# Fitting a helical minibinder to a molybdopterin converting factor subunit

How does a helix grip a surface that mixes small nonpolar patches with polar side chains and exposed backbone? Nonpolar groups gain from being buried, while polar groups pay for leaving water unless they find a partner. That is the problem posed by this site on the molybdopterin converting factor small subunit from Nocardia.

Target sequence: MTVRFVLPPSWPTLVGADLSELSTQATTIGQALTWLVDQHPIFGERIFDGERLAPWTIVCLNNTHILDLDTPIPAGDHELQIIPALVGG

Starting binder, 66 residues: SRKYREAYEKMKKNFEELLKEKGLSPKQEELFRSLIFAFGFALEEGNERSMELVRKIFIEHSKKLQ

Every structure and binding outcome here is a computer prediction, not a measurement.

The binder meets the target through helices 2 and 3. All substitutions are in the binder, and each mutant is made from and compared with the working design, the best one so far.

## The Ala85 loop and the Cys60 patch

Problem: Would phenylalanine 41 to isoleucine be a step backward for this binder?

Solution: No, it is a predicted step forward, and becomes the working design. From helix 2, Phe41 rests on the target's Ala85, Leu86 and Gly89. Isoleucine trades Gly89 for Pro84, suggesting that a compact, branched side chain fits this stretch better than a flat ring.

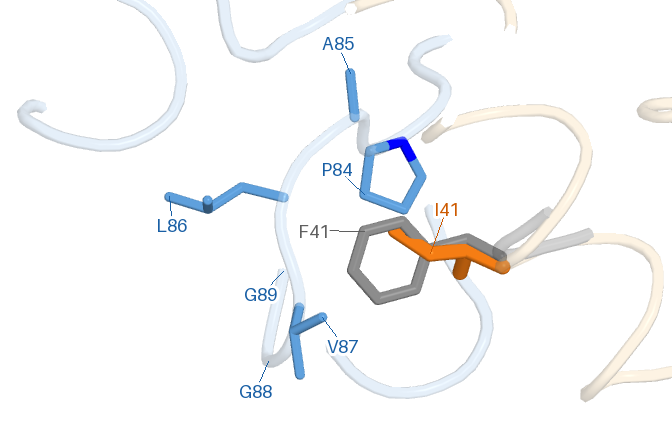
Phenylalanine 41 (gray, old) to isoleucine (orange, new), beside target residues Pro84 through Gly89 (blue). Only one of the repeated predictions is pictured each time, with dashes for its possible hydrogen bonds; the text goes by what most predictions agree on, which may be fewer bonds.

Problem: What consequence do lysine 27 to valine and leucine 53 to histidine have for binding?

Solution: Predicted binding becomes much weaker, and the mutant cannot be placed reliably. Lys27 has no lasting target contact, whereas Leu53, on helix 3, nestles against the target's Cys60, Asn63 and Ile83. A polar ring there is the likelier culprit, though the pair leaves that unproven.

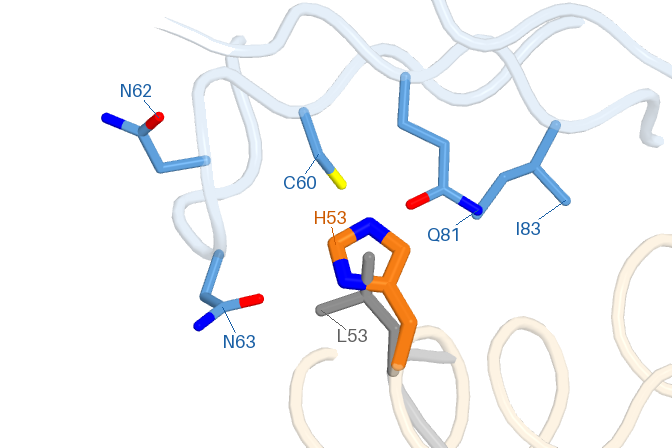
Leucine 53 to histidine, overlaid on the earlier pose, near target Cys60, Asn63 and Ile83.

Problem: Do isoleucine 41 to tyrosine and valine 54 to isoleucine compromise recognition of the target?

Solution: Yes, predicted recognition suffers badly. Tyr41 keeps the target's Pro84 but lets go of Ala85 and Leu86, while Ile54 meets the target's Ile83 as valine does. The lost packing points toward the ring, although either enlargement could contribute.

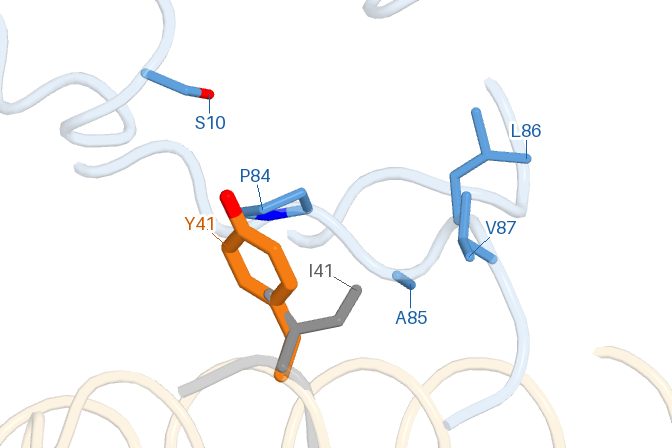
Isoleucine 41 to tyrosine, beside target Pro84, Ala85 and Leu86.

Problem: Our budget covers only mutants predicted to bind better. Does isoleucine 57 to tyrosine qualify?

Solution: It doesn't; predicted binding falls sharply. Ile57 lies against the target's His65. Tyrosine also reaches the target's Ile58, Cys60, Asn63 and Thr64, and both it and the binder's Lys56 hydrogen-bond to the Asn63 backbone. Yet the binder's Leu53 loses Cys60, so the added contacts may come at the expense of a better fit.

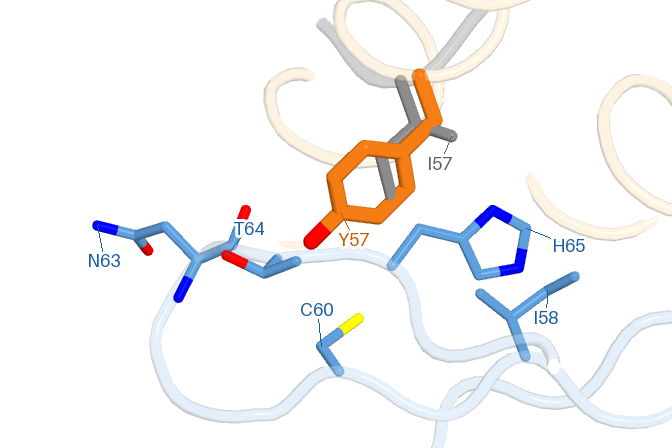
Isoleucine 57 to tyrosine, among target Ile58, Cys60, Asn63, Thr64 and His65.

Problem: Would serine 50 to aspartate with leucine 53 to glutamate set the binder back?

Solution: Yes, predicted binding worsens greatly, and no dependable pose emerges. Ser50 hydrogen-bonds to the target's Gln81 and, like Leu53, touches its Ile83. Burying carboxylates against that nonpolar side chain is probably costly, but their separate effects are unknown.

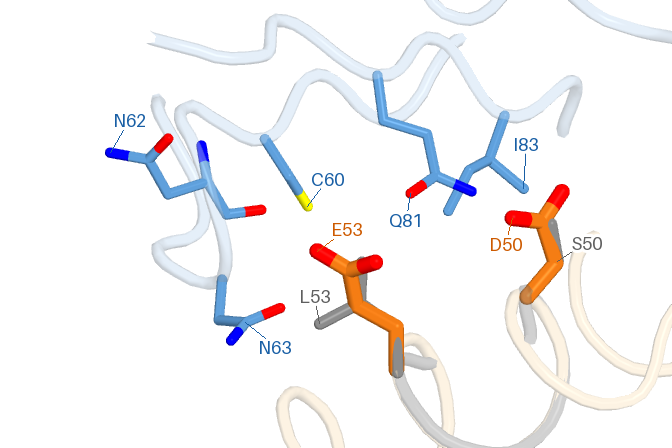
Serine 50 to aspartate and leucine 53 to glutamate, overlaid on the earlier pose, near target Cys60, Gln81 and Ile83.

## The Glu79–Ile83 strand and the adjoining loop

Problem: What does arginine 49 to asparagine do to binding?

Solution: Essentially nothing, by prediction. Arg49, on helix 3, forms a salt bridge with the target's Glu79 but also sits near its like-charged Arg4. Asparagine gives up both and keeps a hydrogen bond to the target's Gln81, though the binder's Ser50 loses its own. Lost attraction and relieved repulsion may cancel.

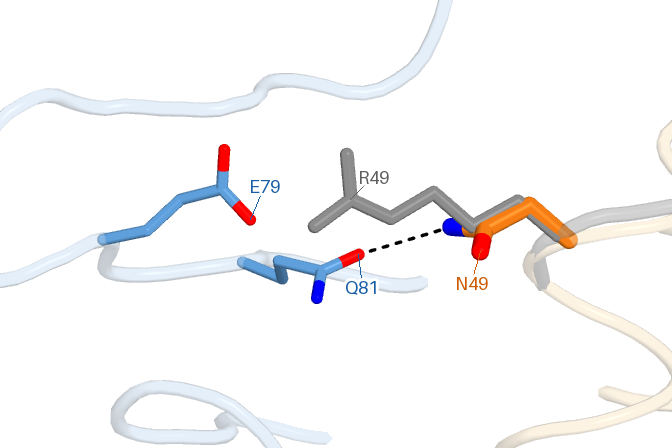
Arginine 49 to asparagine, near target Glu79 and Gln81.

Problem: Does phenylalanine 37 to asparagine compromise recognition?

Solution: No, predicted recognition improves, and Asn37 joins Ile41 in the working design. Phenylalanine simply leans on the target's Ala85. Asparagine keeps that contact and adds a hydrogen bond to the Ala85 backbone, plausibly satisfying a polar group that a hydrocarbon ring cannot.

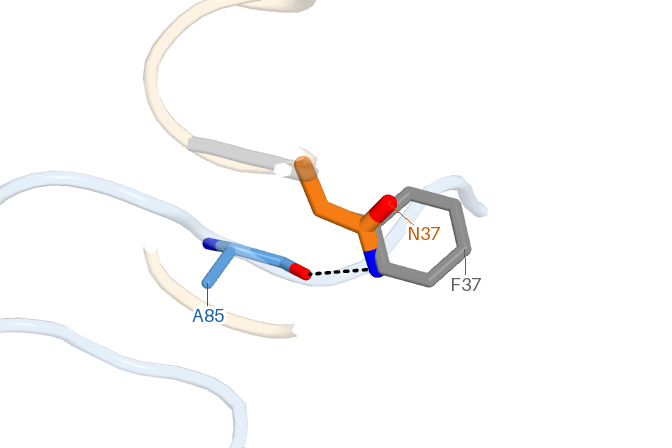
Phenylalanine 37 to asparagine, beside target Ala85.

Problem: If only predicted gains earn a place in the budget, does leucine 53 to tyrosine qualify?

Solution: It doesn't; expected binding drops steeply. Tyrosine hydrogen-bonds to the target's Asn63 and touches Gln81, but abandons Cys60 and Ile83. The new bond apparently cannot repay the lost nonpolar packing.

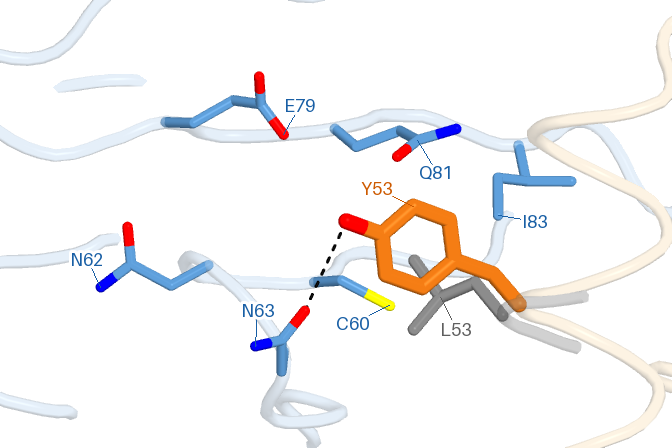
Leucine 53 to tyrosine, near target Cys60, Asn63, Gln81 and Ile83.

Problem: Would leucine 35 to valine with arginine 49 to phenylalanine be a step backward?

Solution: No, the prediction is more like standing still. Val35 only grazes the target's Ile58, where leucine packs, and Phe49 exchanges the target's Val6 and Glu79 for Gln81. The binder's Glu30 gains a salt bridge to the target's Arg52, while its Glu45 and Ser50 lose contacts. Again the Glu79 salt bridge looks dispensable.

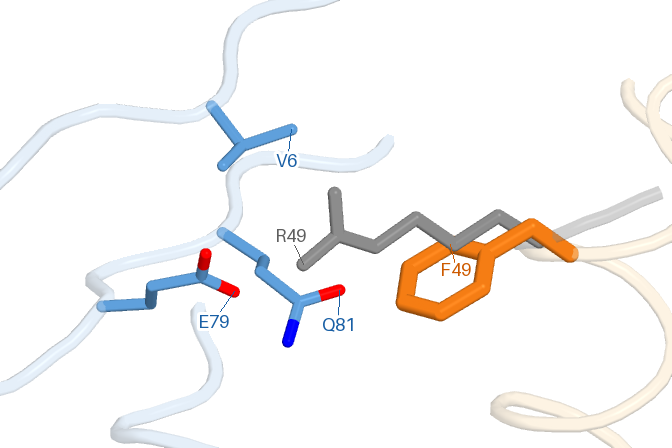
Arginine 49 to phenylalanine, near target Val6, Glu79 and Gln81.

Problem: What follows for binding from alanine 38 to serine and asparagine 47 to histidine?

Solution: Modelled binding becomes far weaker. Ser38 retains alanine's contact with the target's Ala85 and hydrogen-bonds to the Pro84 backbone. His47, in a binder loop, settles onto the target's Pro9, which asparagine only brushes. However, the binder's Asn37 loses its backbone bond and Glu45 leaves Pro9. Disturbing these neighbors may explain the decline, with neither substitution singled out.

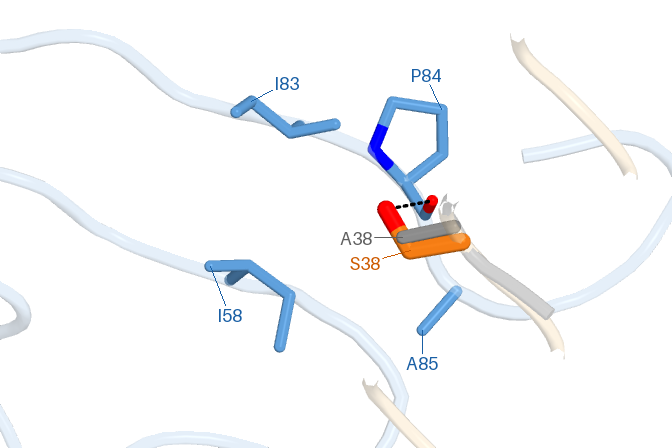
Alanine 38 to serine, beside target Ile83, Pro84 and Ala85.

## Binder helices 1 and 2

Problem: Does lysine 20 to arginine compromise recognition of the target?

Solution: No, predicted recognition is about the same. This helix 1 position keeps its positive charge, and neither side chain engages the target consistently.

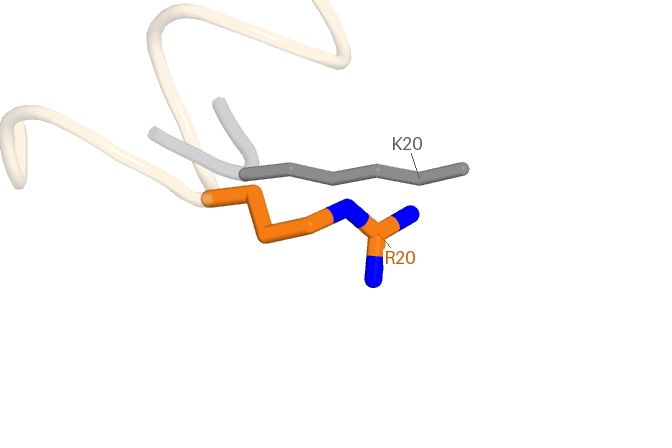
Lysine 20 to arginine, with no target residue near enough to draw.

Problem: We can afford only predicted improvements. Does alanine 38 to valine with isoleucine 41 to tyrosine qualify?

Solution: It doesn't; computed binding goes far down. Val38 extends beyond the target's Ala85 to Ile58, Ile83 and Pro84. Tyr41 keeps isoleucine's partners and hydrogen-bonds to the target's Ser10, as does the binder's Glu45, which leaves Pro9. But the binder's Asn37 loses Ala85 entirely, suggesting that the combined bulk shifts helix 2.

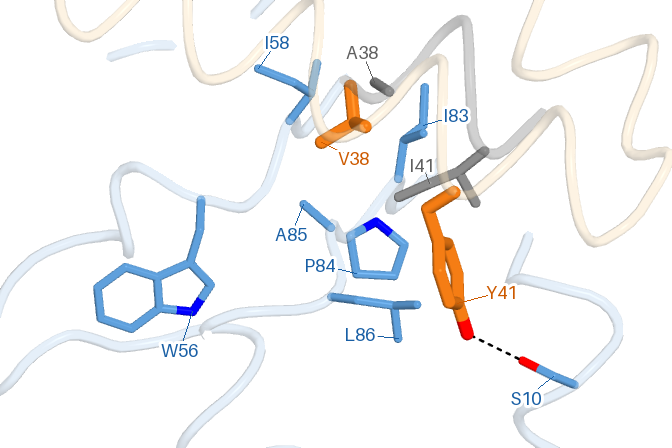
Alanine 38 to valine and isoleucine 41 to tyrosine, near target Ser10, Ile58 and Ile83 through Leu86.

Problem: Would lysine 27 to alanine be a step backward?

Solution: No, predicted binding holds level. Neither residue makes a lasting target contact. This tolerance adds to the suspicion that His53 caused the trouble in the earlier Val27 mutant.

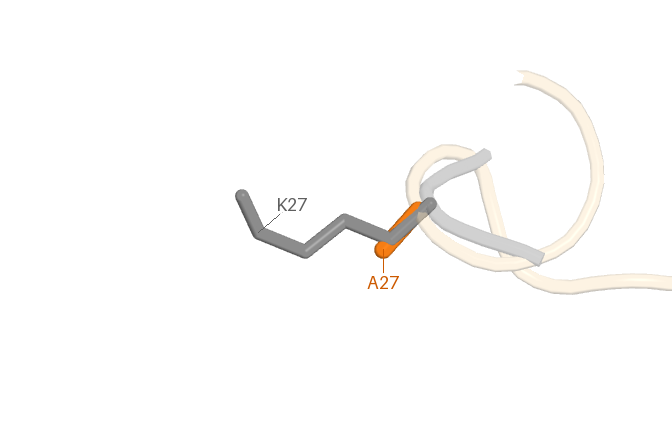
Lysine 27 to alanine, with no target residue within drawing range.

## Helix 3 and its neighbors

Problem: What consequence does lysine 56 to arginine have for binding?

Solution: None of note is predicted. Both long, positive side chains merely skim the target's Asn63, so the exchange alters little.

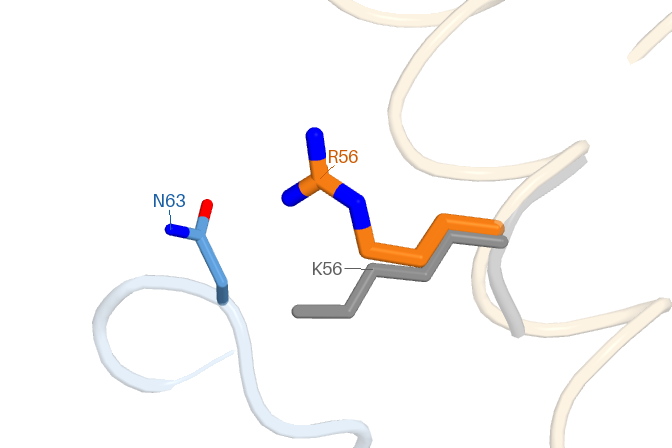
Lysine 56 to arginine, near target Asn63.

Problem: Does leucine 53 to glycine compromise recognition?

Solution: Yes, severely, in the prediction. Without a side chain, position 53 loses the target's Cys60, Asn63 and Ile83. Over on helix 2, the binder's Glu30 and Leu35 also release the target's Pro55 and Ile58. Leucine seems to seat the wider interface, and glycine may also loosen the helix.

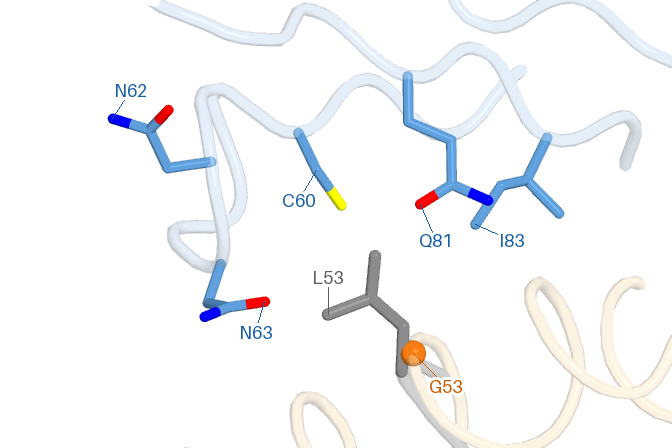
Leucine 53 to glycine, near target Cys60, Asn63 and Ile83.

Problem: With funds only for predicted gains, does leucine 53 to tryptophan qualify?

Solution: It doesn't; predicted binding plunges, leaving no trustworthy pose. The indole is probably too large for leucine's place among the target's Cys60, Asn63 and Ile83. Alongside glycine and tyrosine, this suggests that shape matters as well as hydrophobicity.

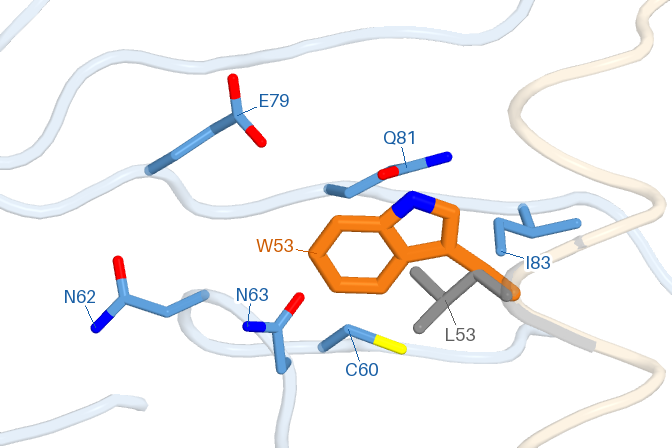
Leucine 53 to tryptophan, near target Cys60, Asn63, Gln81 and Ile83.

Problem: Would serine 34 to alanine with isoleucine 57 to leucine set the binder back?

Solution: No, this is a predicted advance, and both enter the working design. Ala34 surrenders serine's hydrogen bond to the target's Pro55 backbone and lightly touches Pro55, Ile58 and Ala85. Leu57 lies on the target's His65, as isoleucine does. The contacts do not explain the gain. Both new residues favor helices, which may help, but neither can be credited alone.

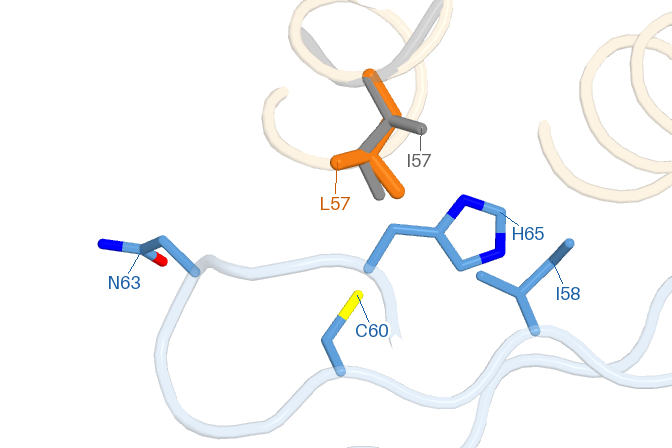
Isoleucine 57 to leucine, near target Ile58, Cys60, Asn63 and His65.

Problem: How does binding respond to asparagine 47 to aspartate and glutamate 52 to aspartate?

Solution: It is predicted to stay much the same. Asp47 moves closer onto the target's Pro9 as the binder's Glu45 leaves it, perhaps an even trade. Binder position 52 has no persistent target contact either way.

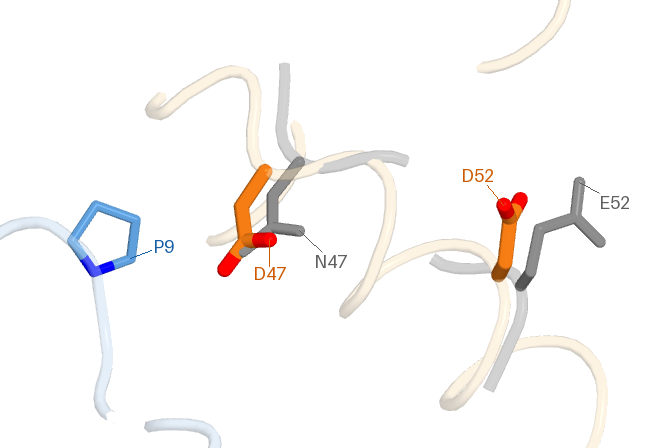
Asparagine 47 to aspartate and glutamate 52 to aspartate, with target Pro9.

Problem: Do leucine 53 to valine and valine 54 to alanine compromise recognition?

Solution: Yes, predicted recognition is weaker. Val53 leaves the target's Cys60 and Asn63 for Ile83, which Ala54 no longer reaches, and the binder's Arg49 picks up the target's Gln81. Shortening both side chains probably leaves the patch underfilled.

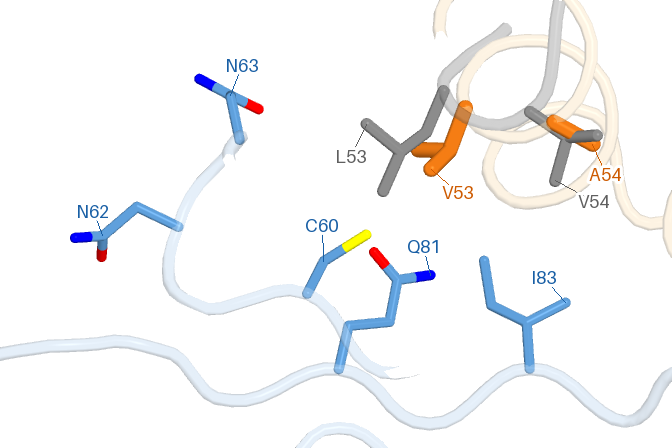
Leucine 53 to valine and valine 54 to alanine, near target Cys60, Asn63 and Ile83.

## What this target wants

The best design carries Ala34, Asn37, Ile41 and Leu57. It is predicted to bind far better than the starting binder, with a confidently modelled interface.

Final sequence: SRKYREAYEKMKKNFEELLKEKGLSPKQEELFRALINAFGIALEEGNERSMELVRKLFIEHSKKLQ

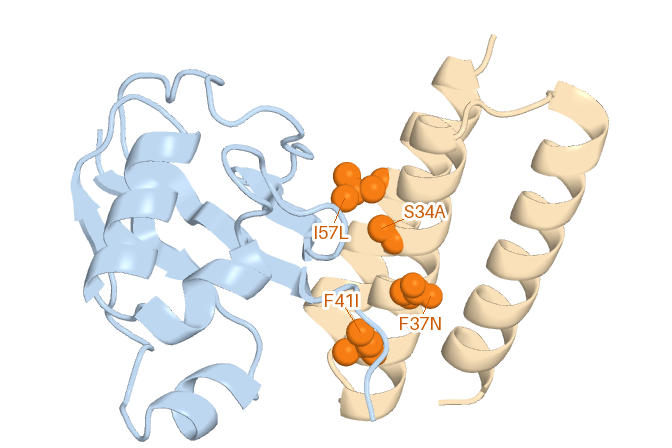
The final complex, with the target pale blue, the binder pale orange and the changed side chains as orange spheres.

On binder helix 3, the predictions favor medium-sized aliphatic side chains: Leu53 against the target's Cys60 and Asn63, Val54 on Ile83 and Leu57 on His65. The binder's Ser50 and His61 add hydrogen bonds to the target's Gln81 and His65. On helix 2, they favor Asn37 bonded to the target's Ala85 backbone, a small Ala38 and a branched Ile41 against Pro84 and Ala85, with Ala34 supported only in combination with Leu57. Binder positions 20, 27, 49, 52 and 56 tolerate some change.

The predictions argue against rings or glycine at binder position 53 and tyrosine at 57. Less certainly, since these come in pairs, they disfavor acids at 50 and 53, shortening 53 and 54, enlarging 38, and tyrosine at 41. They reward side chains that fit without dislodging their neighbors, even over those that make more contacts.